# Reading a minibinder interface on a DjlA domain protein

The surface covered by this binder consists of a strand near the target's C-terminus, nearby loops and the edges of adjoining helices, with a mix of acidic and hydrophobic side chains. The target is a co-chaperone DjlA N-terminal domain-containing protein from unclassified Deltaproteobacteria.

Target sequence: MELQQLKSLLDILMAAAAIDGHTALEERKVIQDYLEEMGLIDADQRTELESHRWSFDPEFFHLEAAVKGLGRLGSEERVKVIKLLERVEEADGVIDIQEADFIQRVASKLGANPDEIEALTVEIIEMAPPPLPKH

The starting design is a 68-residue minibinder: SNLKIRKSFKSYEELKRWGERMGFEVYLIDPYTTDLYYYEEDGTIELTYLLRDGKWRIKYIYLYDDNN

Predicted starting complex, target first:
Amino acid sequence: MELQQLKSLLDILMAAAAIDGHTALEERKVIQDYLEEMGLIDADQRTELESHRWSFDPEFFHLEAAVKGLGRLGSEERVKVIKLLERVEEADGVIDIQEADFIQRVASKLGANPDEIEALTVEIIEMAPPPLPKH
Amino acid sequence: SNLKIRKSFKSYEELKRWGERMGFEVYLIDPYTTDLYYYEEDGTIELTYLLRDGKWRIKYIYLYDDNN
């Protein structure tokens, strides 16, 4: 991946971690380690990506800008990004609605097809008011 | 909302006990499907757990807006 795409991807993943309060530099390093495991980072990119993740501020994160910076992805790349998001937000068998919503919003903005959305661990569905169940 | 949802349970009884402790109404819809309902002033949250590989696993979260 190009360096600018990697910066945007790293921002998305660090924003995902920040939802659950995981903003420490050690936790951000783990996110970069995931990208390296997947072979997405060349050796000459590591130092600049380290500097980038150190300076990340979740208050200045803008999802639309980060998705634009990541650019158009093929299906294989989208699946990798979605799996990374789920890995970053994994919390010992627990998830909250904000985390699940964020993953689904990223997937949708990347152009995930219906099968890719259905493959999410959790799907958020917004509904008209239901009939109330009997108590 | 900062509701923490457990992703899986080993038994229906564990799921029901957790759901009731968290304030959900718990309904076994069929042998493989359990729905949990949490009623707020301005909306309802429904969780759907499916029985797969011997565990009850979260799959759907429905958000209902009662202000329509």

All structures and changes in binding here come from computation, not experiment. Mutations are always in the binder, and each mutant is built from and compared with the running best.

At the start, the binder's fourth strand pairs with target residues E123 to M127 through backbone hydrogen bonds. Its N-terminal loop runs along target residues G93 to D96.

## Y39N and Y60D

What happens when Y39N in the second strand accompanies Y60D in the fourth?

Predicted affinity decreases sharply, and no reliable complex emerges. Y39 has no steady contact with the target, while Y60 rests against target E123 and I125. Aspartate would remove that ring and put a negative charge beside a glutamate, though losing Y39 could also disturb the binder's fold.

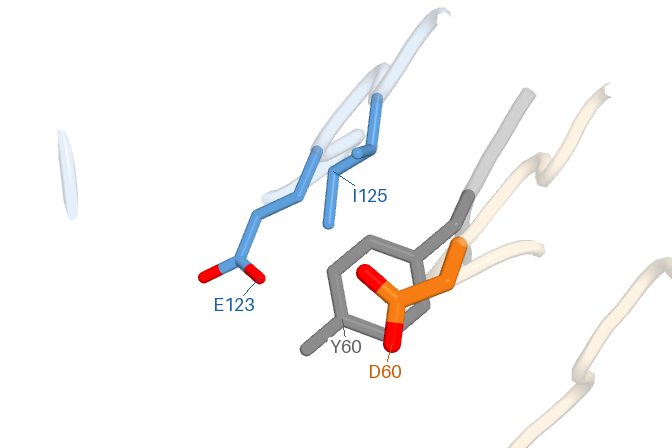
Y60D is shown with target E123 and I125, with the old side chain in gray, the new one in orange and target residues in blue. Here and below, any dashes link polar atoms that lie close in one sampled model; a bond that most other predictions lack is treated as absent in the text.

## K4L and L63Y

How does the binder fare with K4L in its N-terminal loop and L63Y in its fourth strand?

It is predicted to bind far worse, and its placement becomes uncertain. K4 forms salt bridges with target D20 and D96, which leucine cannot do. L63 sits against target I97 and I124, where tyrosine may be too bulky or polar. Either mutation could be responsible.

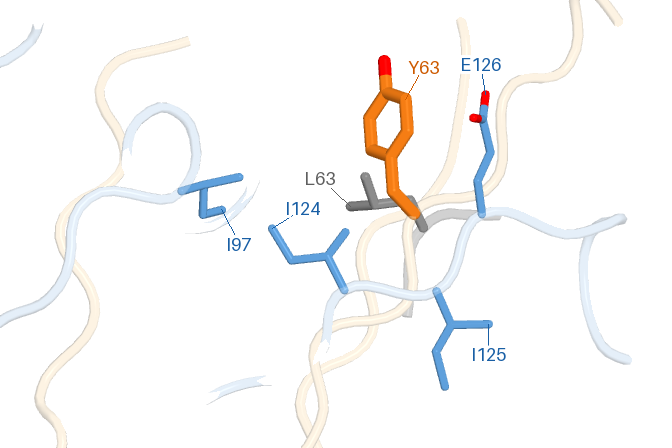
L63Y is shown with target I97, I124, I125 and E126.

## K4R

What does arginine do in place of the loop's K4?

Predicted affinity increases, and this mutant becomes the running best. Lysine's salt bridges to target D20 and D96 give way to a contact between arginine and target V94. Arginine keeps a positive charge near an acidic patch and offers a broad, flat end to lie against neighbors. That may help, although the contacts alone do not explain the gain.

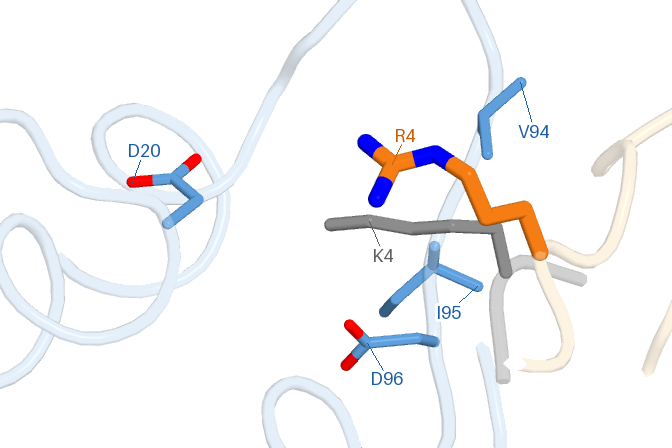
K4R is shown with target D20, V94, I95 and D96.

## R6N and D65W

What follows from R6N in the loop and D65W at the end of the fourth strand?

The mutant scores below the running best in the prediction. Position 6 only grazes target G93 and V94 with either residue. D65 brushes target P129, whereas tryptophan leans on A128. Binder R4 gains salt bridges to target D20 and D92, and L63 reaches target E126, but I5 loses its packing against target I95. New contacts evidently do not guarantee a better prediction.

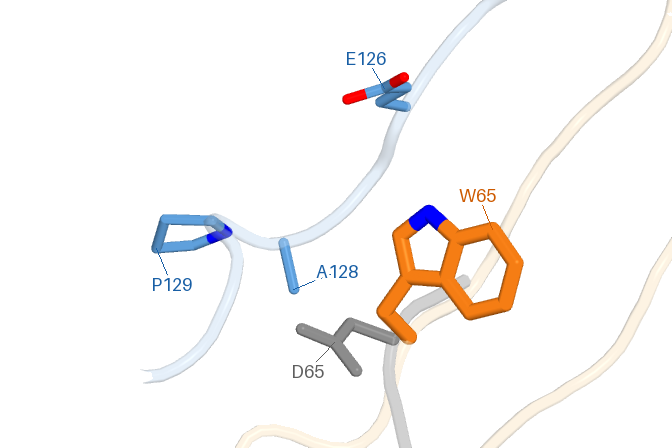
D65W is shown with target E126, A128 and P129.

## Y60M

How does methionine compare with tyrosine at position 60 of the fourth strand?

This mutant is predicted to bind much worse. Methionine still touches target E123 and I125, but binder K59 loses its salt bridge to E123 and I61 loses contact with target I97. Added contacts from binder R4 and L63 do not compensate. The flat ring may support this stretch of the interface better than a flexible chain.

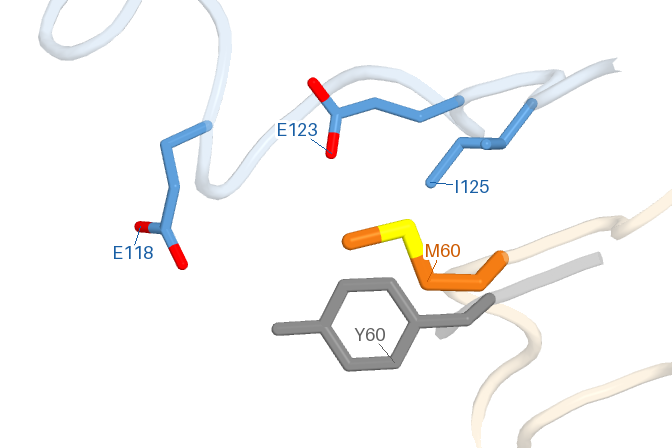
Y60M is shown with target E118, E123 and I125.

## Y64R

What is the effect of arginine at position 64, farther along the same strand?

Predicted affinity decreases. Both tyrosine and arginine lie against target M127, so the contacts show no obvious loss. A charged side chain is plausibly a poorer partner for the nonpolar methionine.

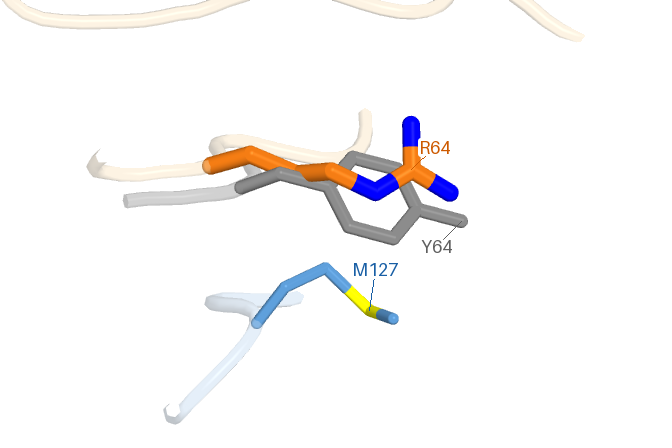
Y64R is shown with target M127.

## L63F

How does phenylalanine fare in place of the fourth strand's L63?

The binder is predicted to bind worse. Phenylalanine keeps leucine's contacts with target I97 and I124, along with its backbone hydrogen bonds to I125 and M127. Since both residues are hydrophobic, shape is the likely difference, with a rigid ring fitting less comfortably.

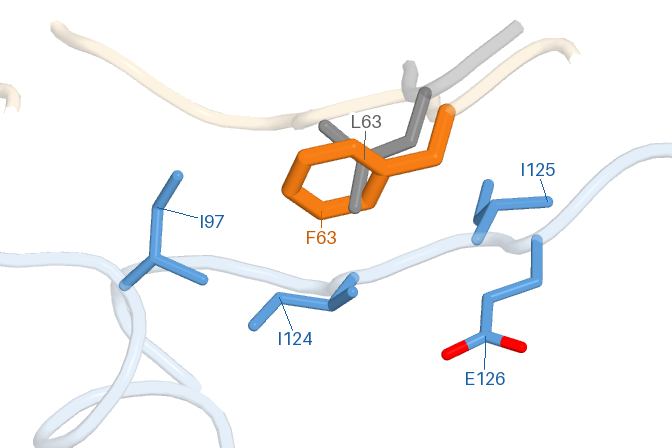
L63F is shown with target I97, I124, I125 and E126.

## R6D and K7R

What comes of changing the neighboring loop residues with R6D and K7R?

The computed result scores below the running best. Position 6 remains at the fringe of target G93 and V94. R7 keeps lysine's contacts with target G93, V94 and I95, adding contact with E90 and a hydrogen bond to the V94 backbone. Binder R4 also gains a salt bridge to target D92. Aspartate near an acidic surface may outweigh these additions, but the mutations are not tested separately.

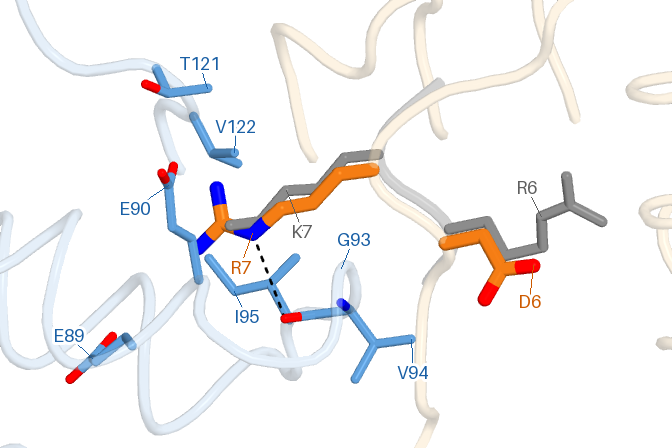
K7R and R6D are shown with nearby target residues, including E90, G93, V94 and I95.

## K59G

What happens when glycine replaces K59 in the fourth strand?

Predicted affinity decreases steeply, and the binder has no dependable position on the target. K59 hydrogen-bonds to the backbone of target E118 and L120, and engages E123 through both backbone pairing and a salt bridge. Glycine removes the side chain and makes the strand more flexible, probably undoing an anchor.

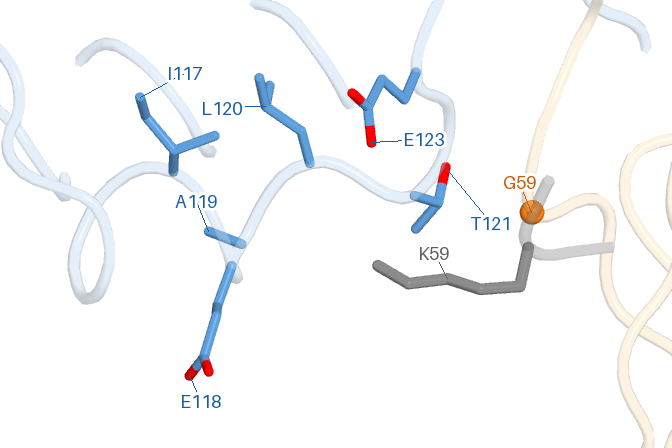
K59G is shown with nearby target residues, including E118, L120 and E123.

## I45M

What does methionine bring to position 45 in the third strand?

The mutant is predicted to bind far worse. Isoleucine only skims target I97, while methionine makes fuller contact. Binder R4 also gains a salt bridge to target D20, and Y64 meets target P131. These contacts do not explain the drop, though isoleucine's branched shape may better support the binder's own sheet.

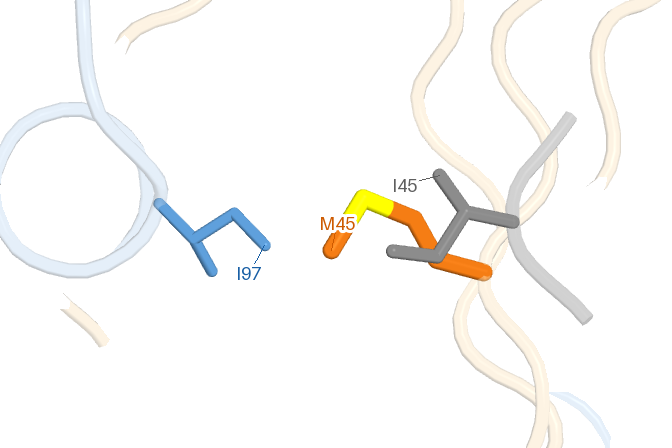
I45M is shown with target I97.

## R6Y and I61L

How does the design respond to R6Y in the loop and I61L in the fourth strand?

It scores far below the running best, with no trustworthy predicted arrangement. R6 is peripheral, but I61 sits against target I97 and V122 while its backbone pairs with E123 and I125. Leucine branches farther from the backbone and generally favors strands less. That makes I61L a plausible cause, without clearing R6Y.

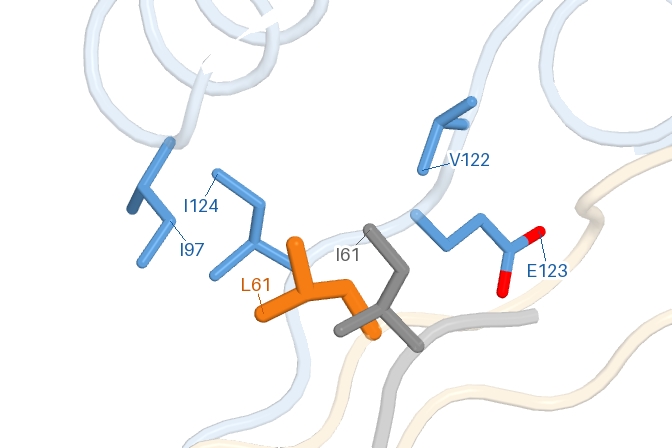
I61L is shown with target I97, V122, E123 and I124.

## K7M and T44I

What results from K7M in the loop together with T44I in the third strand?

The pair is predicted to bind better, and both mutations pass into the running best. M7 keeps the backbone hydrogen bond to target G93 and the contacts with G93, V94 and I95, and also reaches E90 and T121. An uncharged chain may settle more easily onto this partly hydrophobic patch. Position 44 has no lasting target contact before or after, but isoleucine could stabilize the sheet, so the credit cannot be assigned.

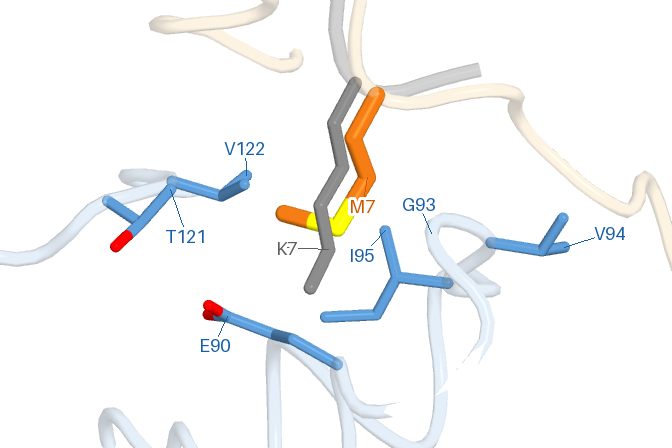
K7M is shown with target E90, G93, V94, I95, T121 and V122.

## Y62I and Y64M

What happens when two fourth-strand tyrosines change through Y62I and Y64M?

Predicted affinity is about the same, and the running best stays. I62 keeps tyrosine's contact with target I125 and adds M127, while M64 keeps M127 and adds P130. Binder I45, which rests against target I97 in the running best, loses that contact. Nonpolar side chains seem able to replace these rings, at least as a pair.

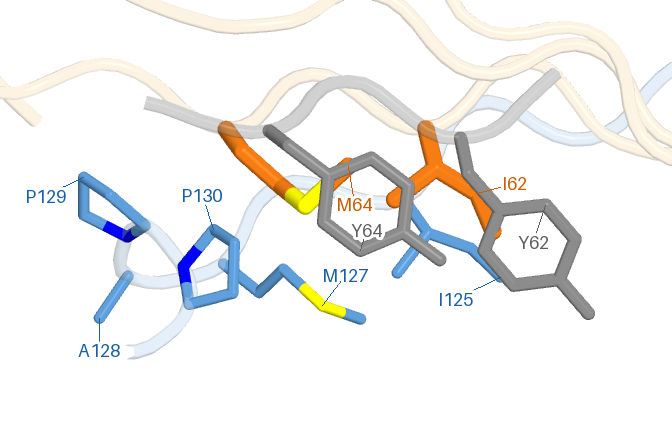
Y64M and Y62I are shown with nearby target residues, including I125, M127 and P130.

## I5F, R21E and D66Y

How do I5F in the N-terminal loop, R21E in the first helix and D66Y in the tail act together?

The mutant scores above the running best in the prediction and replaces it, carrying all three mutations forward. F5 preserves the backbone hydrogen bond to target I95, while its side-chain contact moves from I95 to I97. Binder I58 loosens from target V122. Positions 21 and 66 make no steady target contact in either form. The ring's reach to hydrophobic I97 is an appealing explanation, but no mutant isolates it.

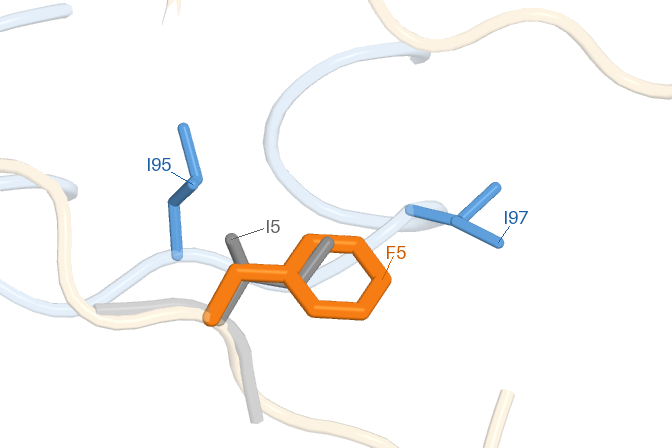
I5F is shown with target I95 and I97.

## L3I and I58A

What is the effect of L3I in the loop with I58A in the fourth strand?

Predicted affinity decreases. Position 3 lightly brushes target I95 and D96, and as isoleucine also I97. Position 58 stays marginal to target T121 and V122. Binder F5 gains packing against target I95, but K59 loses its packing and salt bridge with target E123. Shrinking residue 58 may unsettle its neighbor.

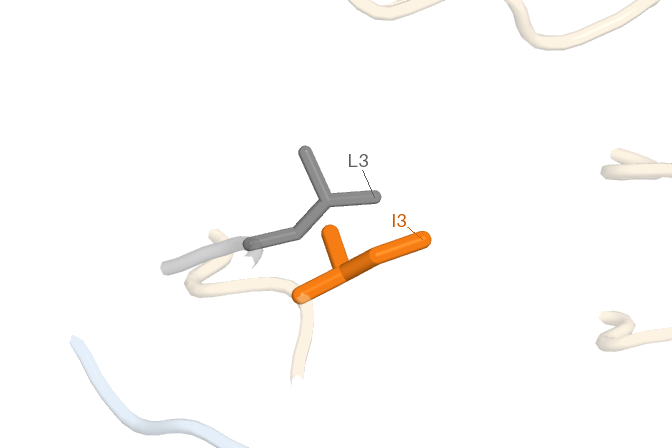
L3I is shown with no target residue close enough to be drawn.

## M7F, I58S and I61V

How does the binder fare with M7F in the loop, plus I58S and I61V in the fourth strand?

It is predicted to bind much worse, with no convincing docked structure. A rigid ring may not fit M7's place between target E90, V94 and T121. Serine makes the peripheral position 58 polar, and valine shortens I61 where it meets target V122 and I124. Any of these could contribute.

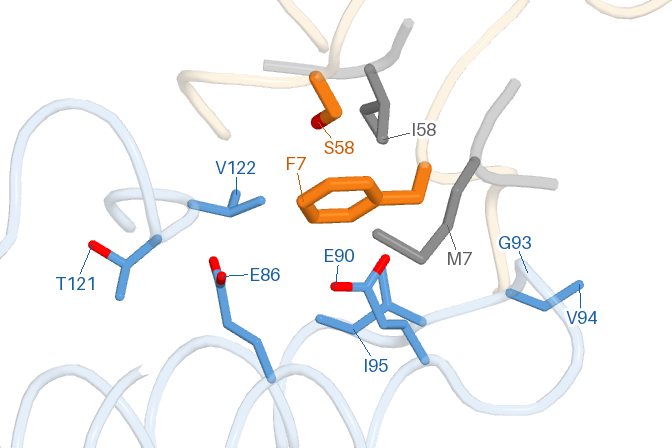
M7F and I58S are shown with nearby target residues, including E90, V94, T121 and V122.

## F5P

What does proline do at position 5 of the loop?

Predicted affinity decreases greatly, and the binder's placement is unresolved. F5 touches target I97 and hydrogen-bonds through its backbone to I95. Proline lacks both the aromatic ring and a backbone NH, and it restricts the loop's shape, so it probably disrupts both interactions.

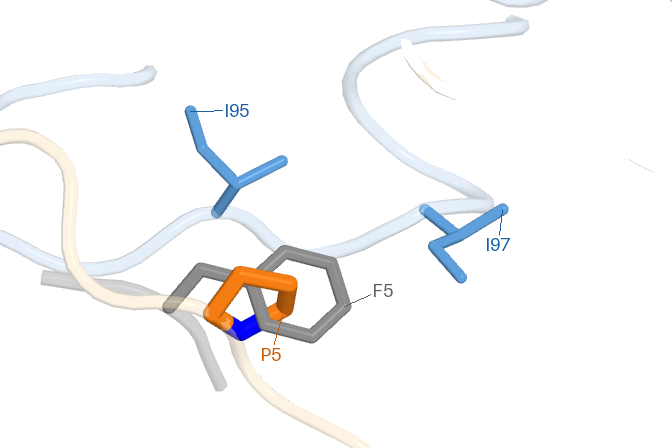
F5P is shown with target I95 and I97.

## I61Y

How does tyrosine compare with the fourth strand's I61?

The modelled mutant scores far below the running best. Backbone pairing with target E123 and I125 survives, as does contact with I124, but the side chain trades V122 for I97. Binder I45 and L63 both lose target I97, and L63 also loses I124. The ring appears to crowd out its neighbors. New contacts elsewhere, including some with target K134 and H135, do not compensate.

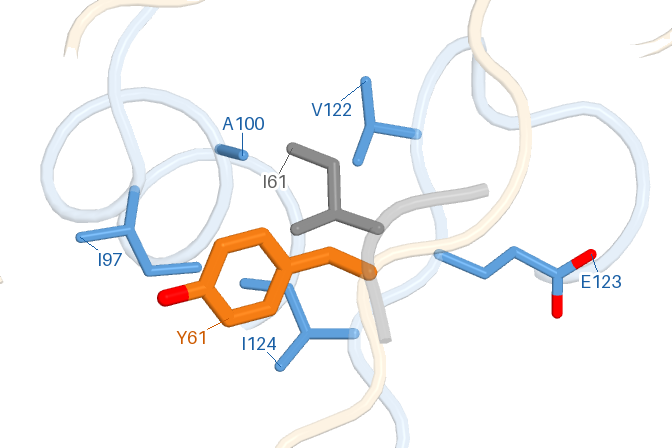
I61Y is shown with target I97, A100, V122, E123 and I124.

## L3R, F5K and R6L

What follows from combining L3R, F5K and R6L in the N-terminal loop?

The mutant is predicted to bind far worse, and no reliable complex is found. L3 and R6 only skirt the target, whereas F5 rests against target I97. Lysine would put a charge at that hydrophobic spot, a likely cost, though the other mutations may also matter.

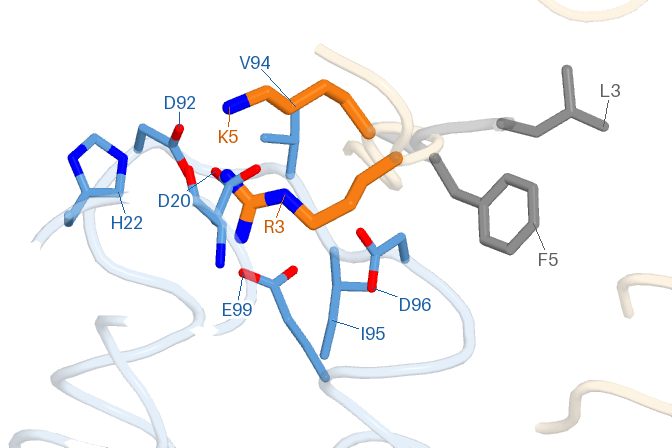
L3R and F5K are shown on the earlier design's pose, with target residues including D20, I95, D96 and E99.

## What this target wants from a binder

The best design overall carries K4R, I5F, K7M, R21E, T44I and D66Y. It is predicted to bind far better than the start, with a confidently modelled interface.

Final sequence: SNLRFRMSFKSYEELKRWGEEMGFEVYLIDPYTTDLYYYEEDGIIELTYLLRDGKWRIKYIYLYDYNN

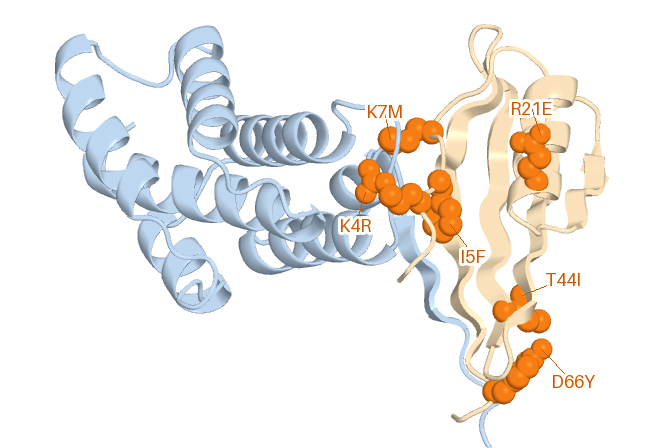
The whole final complex is shown with the target in pale blue, the binder in pale orange and the side chains that differ from the start as orange spheres.

The predictions favor a binder strand paired with target E123 to M127 through the backbones of positions 59, 61 and 63. They favor lysine at 59 and tyrosine at 60 beside target E123. Isoleucine at 61 and leucine at 63, supported by isoleucine at 45, suit the hydrophobic patch of target I97, V122 and I124. Positions 62 and 64 accept tyrosines or a nonpolar pair against target I125 and M127.

In the binder's loop, the predictions favor arginine at 4, which in the final model touches target V94 and forms salt bridges with D20, D92, D96 and E99. Phenylalanine at 5 and methionine at 7 supply hydrophobic contact while hydrogen-bonding through their backbones to target I95 and G93, although each arrives alongside other mutations.

The predictions argue against proline at 5, glycine at 59, methionine at 45 or 60, aromatic rings at 61 or 63, and arginine at 64. Extra contacts alone are a poor guide, since several mutants gain them and are still predicted to bind worse.